Interviewer: The target is metallo-beta-lactamase domain-containing protein 1 from Neoptera: MDMQDVKVLFDGYSKLEGGDYYANCSCVLIKGPHNVIVDTMTPWDGDKLLNALKEENISCSDINYVVSTHGHSDHTGCNYLFKNAIHIVGFSISHKDKYHTDPDFRNGEHYKINDKIKVIPTPGHTLQDVSVIVETDKGVLAVTGDLFEKFDDLDNEYIWLSAGSDSESLQRENRMKILKMADFIVPGHGTMFEVPKKYK

The starting design is an 83-residue minibinder: QRLSDAEIAERLEALLRRVYSAAGKDESSLATIARHIAGAPLAEQVAQFLVIVANAMQRMPNPSEEMARELRELREAWREARQ

Co-folded model of the target and the binder:
Amino acid sequence: MDMQDVKVLFDGYSKLEGGDYYANCSCVLIKGPHNVIVDTMTPWDGDKLLNALKEENISCSDINYVVSTHGHSDHTGCNYLFKNAIHIVGFSISHKDKYHTDPDFRNGEHYKINDKIKVIPTPGHTLQDVSVIVETDKGVLAVTGDLFEKFDDLDNEYIWLSAGSDSESLQRENRMKILKMADFIVPGHGTMFEVPKKYK
Amino acid sequence: QRLSDAEIAERLEALLRRVYSAAGKDESSLATIARHIAGAPLAEQVAQFLVIVANAMQRMPNPSEEMARELRELREAWREARQ
């Protein structure tokens, strides 16, 4: 699904095979008055991320914000490429070595990037996860990281439970909050999906 | 003595239950996990439990040495069964 000014550069995936877990995250570029990248995959993905940005006519220095939905290694791996950006890594907000104390995500405050883009706290998978909420030409998009693993976890909660959860009750609560407000979700390890009408 | 896949799966489930109890985690979520895994072949049940127990223990602030040792022993027993 294509949306003006939003590009899913890479679809996330995960699988359990032979007692090992294989995964990489969704990586999303939001272009506009502020250029935002949400989740930067692994350190091994730097070249493919740079090539994808080049195809979008975006240099690393053009990125104003890097948002990591949470601090796991497959969501933060290429953050180092974006030296000019403000970095929002879970509840941690910094620019270079300066850490900002506002907004306070722990108290439910939001980070407003602009009139169309905000970062909100959605803990559960970790206690410090955030989601990026984007108003698009097709409706409200939520880029959630591992709050949602993939579409199938809507009807099979084993999928997100087996991936790990710091608090199942918080994760359920924030999953329902997102399902009520969003028209589309980019999950952490699957393709973008339209929210079924039954959650509205 | 080599453990069967069924014995390994049973012990991993028991270990997961101990982790959930010690961490104060949601019992209905544990039941969902166990019910889903029971529908898979035994070798796959072991593989799924190994990952899930490991993930749950990593999220515990203070896992016991006994839990950690048991996971290592069960993982090793499973690897030996695959040789």

How does it sit?

Designer: Its second helix lies along the target's Y158 and L161, and its third reaches from the target's L16 and Y21 to the loop around S165. The binder's Y20, K25, D26 and S29 gather around the target's E168 and R172, while its fourth helix touches the target's G18 and G19. Every structure and outcome here is a computed prediction, not a laboratory measurement.

Interviewer: Each round alters the parent sequence, the best binder so far. Will the target be bound less tightly after K25W?

Designer: Yes, far less tightly, as predicted. The loop lysine forms a salt bridge with the target's E168 and a hydrogen bond to its S165 backbone. Tryptophan finds no lasting contact, probably because a bulky, neutral ring suits this polar spot poorly.

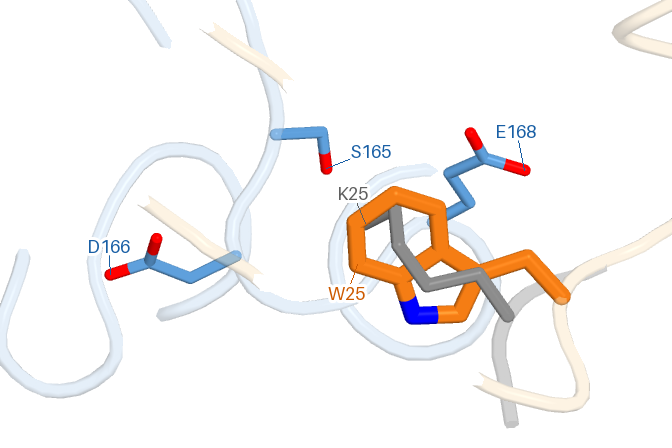
K25W near the target's S165, D166 and E168, with the old side chain gray, the new one orange and target residues blue. Each close-up shows one of several predicted models, with close polar atoms joined by dashes; the description keeps to bonds found in a majority of the models.

Interviewer: Up, down or flat: how does D26K with R59K affect binding?

Designer: Sharply down, in the prediction. In the parent, loop residue D26 pairs with the target's R172. R59, on the third helix, pairs with the target's D166, hydrogen-bonds to its H125 backbone and rests on G164 and S165. The variant has no reliable modelled placement, and neither substitution can be singled out.

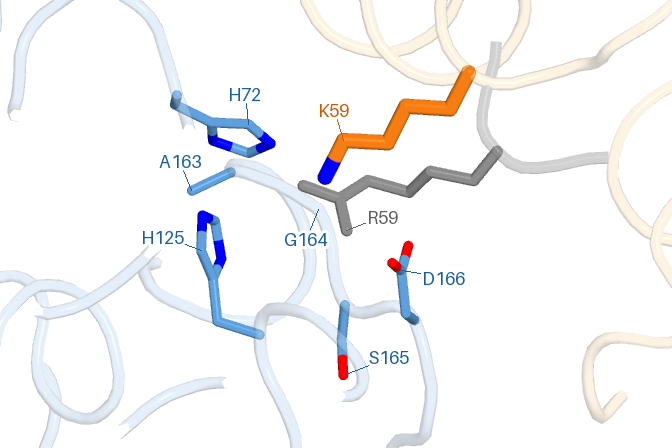
R59K near the target's H125, G164, S165 and D166.

Interviewer: Does D26Y with I33R improve on the parent?

Designer: No, predicted binding declines steeply. The pair removes the charge facing the target's R172 and replaces a second-helix isoleucine that lies against its Y158 and L161. Arginine may be unwelcome on that hydrophobic surface, but the variant's position is too uncertain to tell.

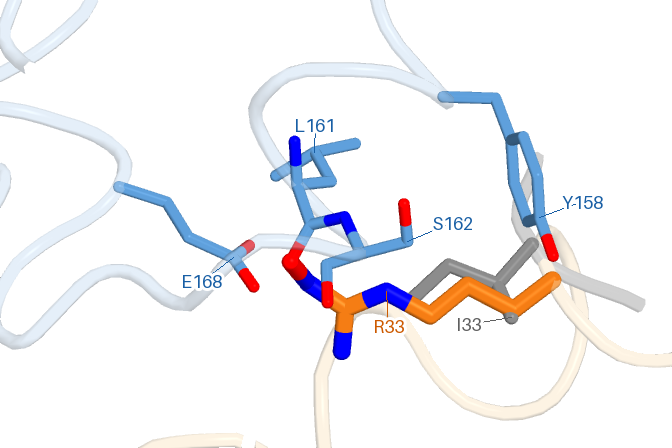
I33R near the target's Y158 and L161.

Interviewer: Is D26S with R59A bad news for binding?

Designer: Yes, very bad news in the model. These small, neutral side chains cannot form the salt bridges to the target's R172 and D166. Again no dependable binding arrangement emerges.

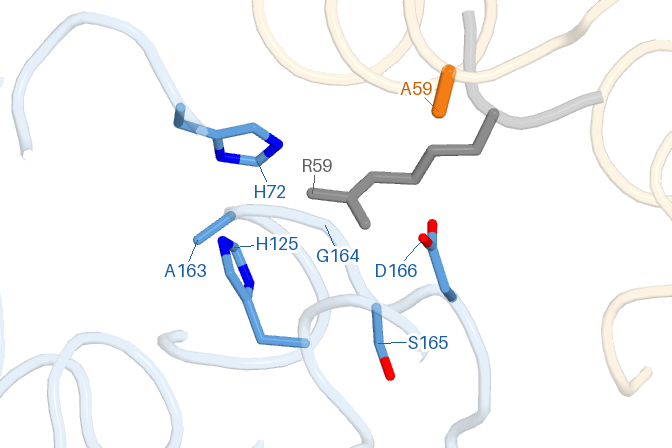
R59A near the target's H125, S165 and D166.

Interviewer: Will I52L loosen the binder's hold?

Designer: Yes, the expected hold is weaker. On the third helix, leucine touches the target's Y158 and S162 just as isoleucine does, and the binder's N55 even gains a hydrogen bond to the S162 backbone. The contacts don't explain the decline.

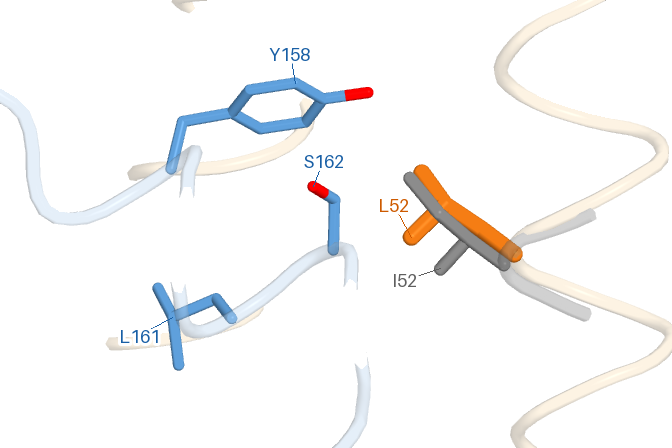
I52L near the target's Y158 and S162.

Interviewer: Which way does binding go with R59K alone?

Designer: Far down, by prediction. Lysine keeps the salt bridge to the target's D166 but loses the bond to H125 and the packing on G164 and S165. The binder's Y20 also loses its hydrogen bond to the target's E168. Charge alone seems insufficient, with arginine's broad, hydrogen-bonding tip supplying more.

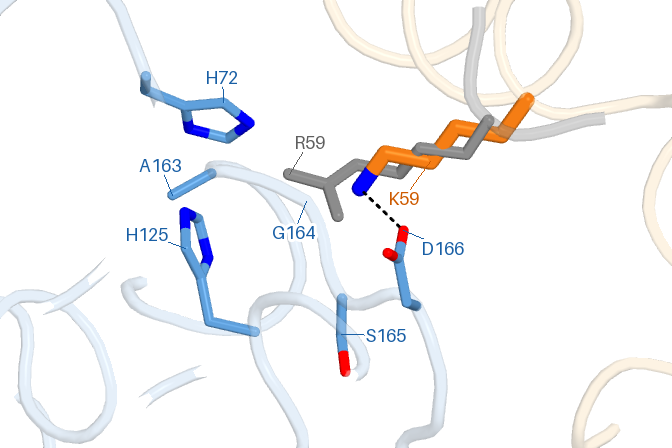
R59K near the target's H125, G164, S165 and D166.

Interviewer: Compared with the parent, does R59Y bind better?

Designer: No, computed binding is much poorer, with no trustworthy placement on the target. Tyrosine has no positive charge for the target's D166, and its rigid ring presumably cannot follow arginine's path to the H125 backbone.

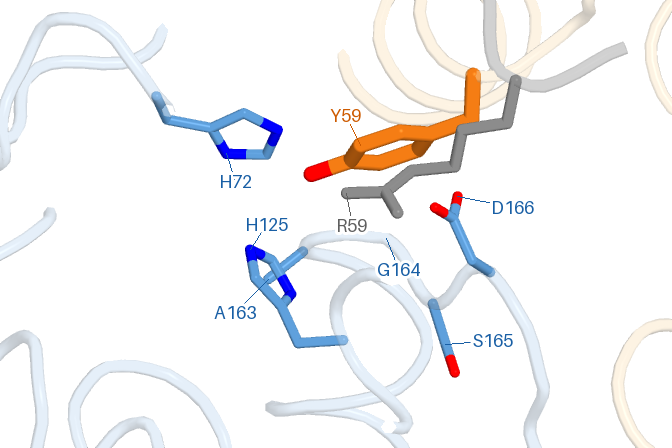
R59Y near the target's H125 and D166.

Interviewer: Does I33S spell trouble for binding?

Designer: Yes, the prediction is worse. Serine still touches the target's Y158 but no longer reaches L161, and the binder's I52 loses contact with Y158. The N55 backbone bond to the target's S162 appears again, yet this patch seems to need a larger hydrophobic partner.

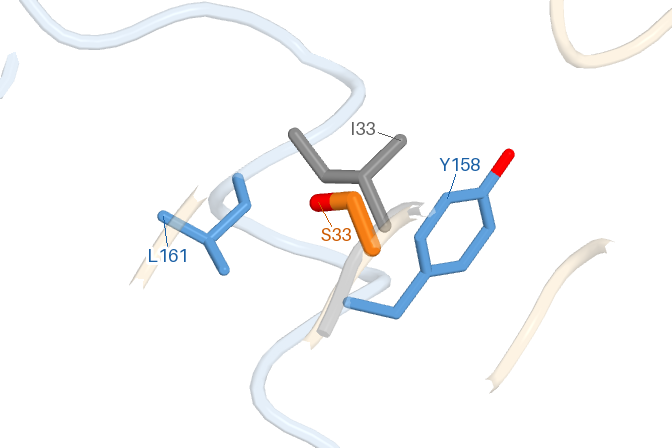
I33S near the target's Y158 and L161.

Interviewer: Will the target be held less tightly after S29N?

Designer: No, more tightly, according to the model. On the second helix, serine packs against the target's L161 and E168 and hydrogen-bonds to R172. Asparagine keeps all that and adds a hydrogen bond to E168, so its amide plausibly suits both charges at once. The binder's Y20 also settles against E168, while its D26 loses contact with E168 and R172. This becomes the parent sequence.

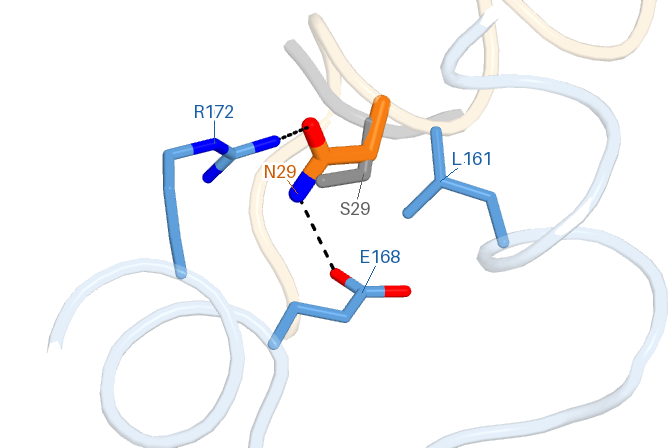
S29N near the target's L161, E168 and R172.

Interviewer: Is binding up, down or flat with Q48H?

Designer: About flat, as computed. Like glutamine, histidine at this third-helix position leans on the target's L16 and hydrogen-bonds to Y158. Either polar side chain appears to serve, and the parent keeps Q48.

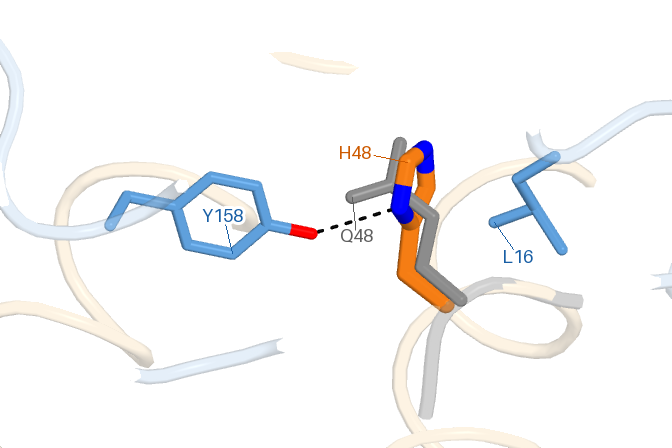
Q48H near the target's L16 and Y158.

Interviewer: Has binding improved with L30A?

Designer: No, predicted binding is on a par. Neither leucine nor alanine at this second-helix position makes a consistent target contact. The binder's K25 adds packing on the target's E168 without apparent benefit, so L30 stays.

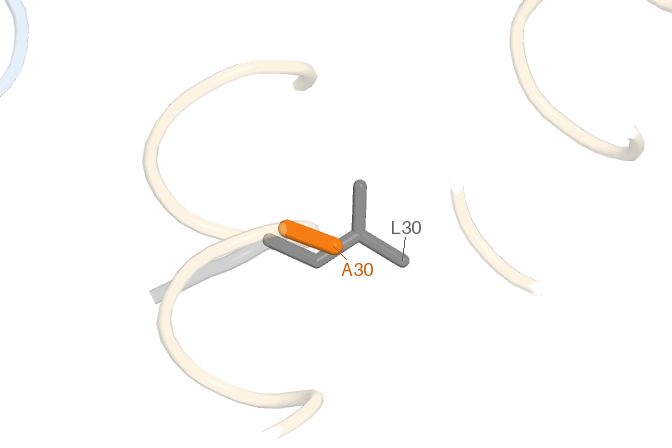
L30A, with no target residue close enough to be drawn.

Interviewer: Is N29L bad news?

Designer: Yes, binding is expected to weaken. Leucine keeps the contact with the target's L161 but cannot hydrogen-bond to E168 or R172, and the binder's Y20 lets go of E168 too. The binder's I33 newly touches the target's S162, but the lost polar links probably matter more.

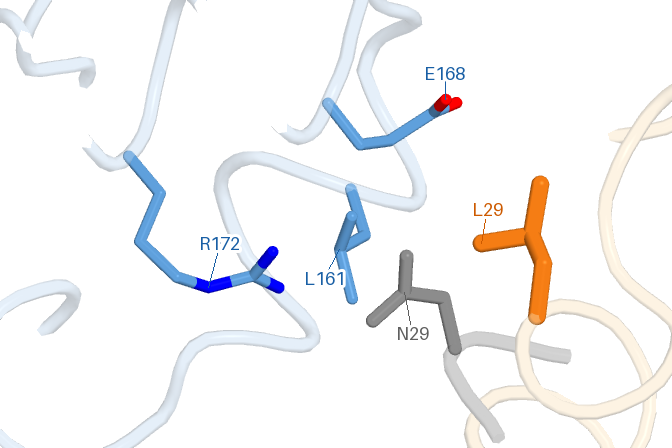
N29L near the target's L161, E168 and R172.

Interviewer: Will K25H with R59Q make binding less tight?

Designer: Yes, less tight in the model. Histidine hydrogen-bonds to the target's E168, and glutamine to its D166 and the backbone of H125 and S165, but both salt bridges are gone. The binder's Y20 and N29 also lose their hydrogen bonds to E168, though its N55 bonds to the target's S162. Losing charge beside these acidic residues is a likely cost, but the substitutions can't be judged separately.

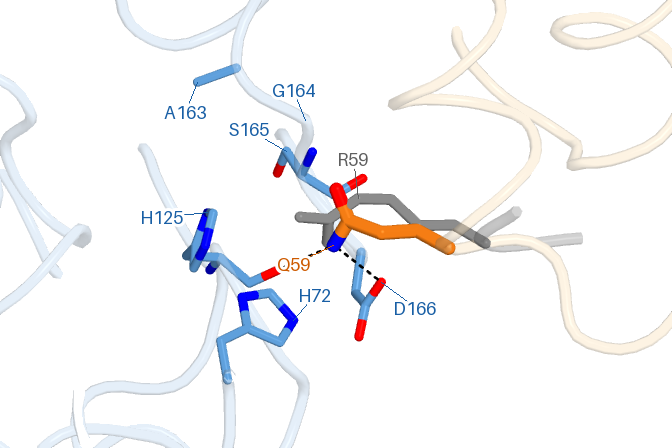
R59Q near the target's H125, S165 and D166.

Interviewer: Up, down or flat for T32I with W78Y?

Designer: Up, by prediction. On the second helix, isoleucine touches the target's L161 as threonine does, but with a fully hydrophobic side chain. On the fourth, tyrosine only grazes the target's G18 and G19, where tryptophan rests against them. A better match to L161 is plausible, but neither substitution is tested alone. Both enter the parent sequence.

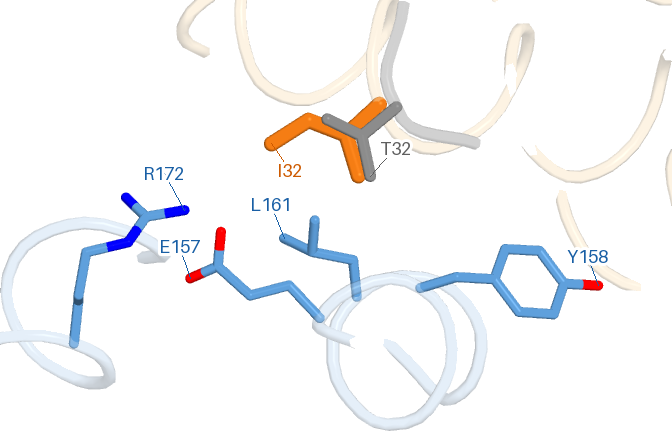
T32I near the target's E157 and L161.

Interviewer: Does I32D improve on that parent?

Designer: No, modelled binding falls a long way. Aspartate gives up the packing on the target's L161 and puts a negative charge near its E157, which probably repels it. The binder's N55 bonds to the target's S162 here too, without rescuing the design.

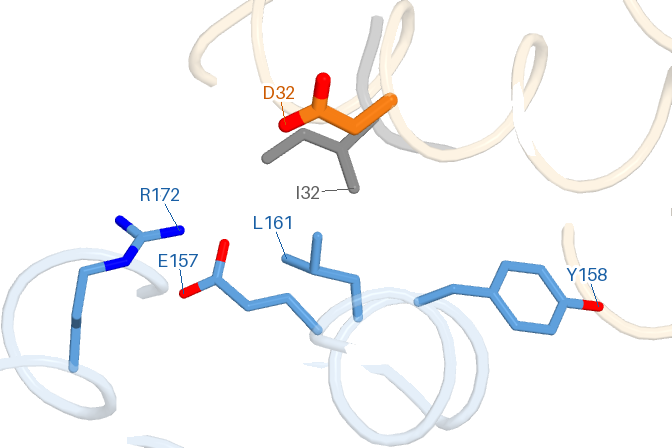
I32D near the target's E157 and L161.

Interviewer: Is I52T bad news for binding?

Designer: No, the prediction is good news, and it is carried forward. Threonine keeps contact with the target's S162 but leaves Y158. The binder's Q48 trades its hydrogen bond to Y158 for packing, its A47 meets the target's L16, and its N55 bonds to the S162 backbone. That bond also occurs in poorer variants, so it can't be the whole explanation. A smaller side chain may let this helix settle better than isoleucine or leucine does.

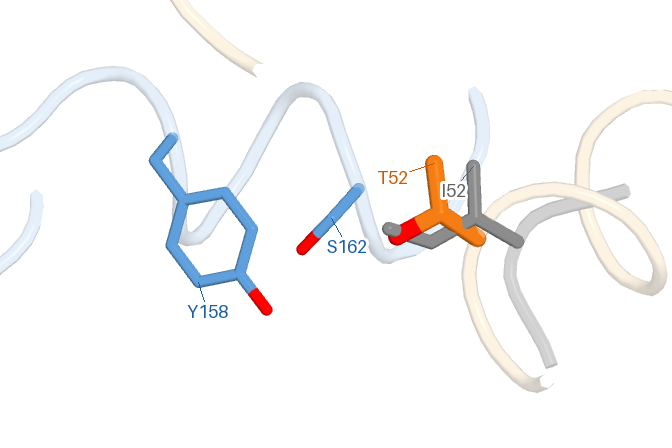
I52T near the target's Y158 and S162.

Interviewer: Which design is best overall?

Designer: The one combining S29N, T32I, I52T and W78Y. It is predicted to bind far better than the start, with a confidently modelled interface: QRLSDAEIAERLEALLRRVYSAAGKDESNLAIIARHIAGAPLAEQVAQFLVTVANAMQRMPNPSEEMARELRELREAYREARQ

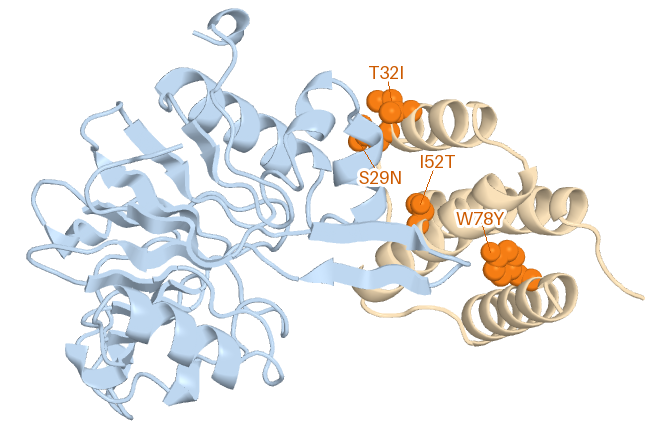
The final complex, with the target pale blue, the binder pale orange and side chains that differ from the start as orange spheres.

Interviewer: What does this target want from a binder?

Designer: The predictions favor positive charges that also reach its backbone: the binder's K25 for the target's E168 and S165, and R59 for its D166 and H125. They favor asparagine at binder position 29, linking the target's E168 and R172, with the binder's Y20 alongside.

Over the target's Y158 and L161, they favor hydrophobic side chains at binder positions 32 and 33, though the gain from I32 is seen only together with Y78. Near the target's S162, they prefer the smaller threonine at binder position 52. Binder position 48 accepts glutamine or histidine, and position 30 accepts leucine or alanine.

On the binder, they argue against tryptophan at 25, leucine at 29 or 52, serine at 33, a negative charge at 32, and replacing R59, even with lysine.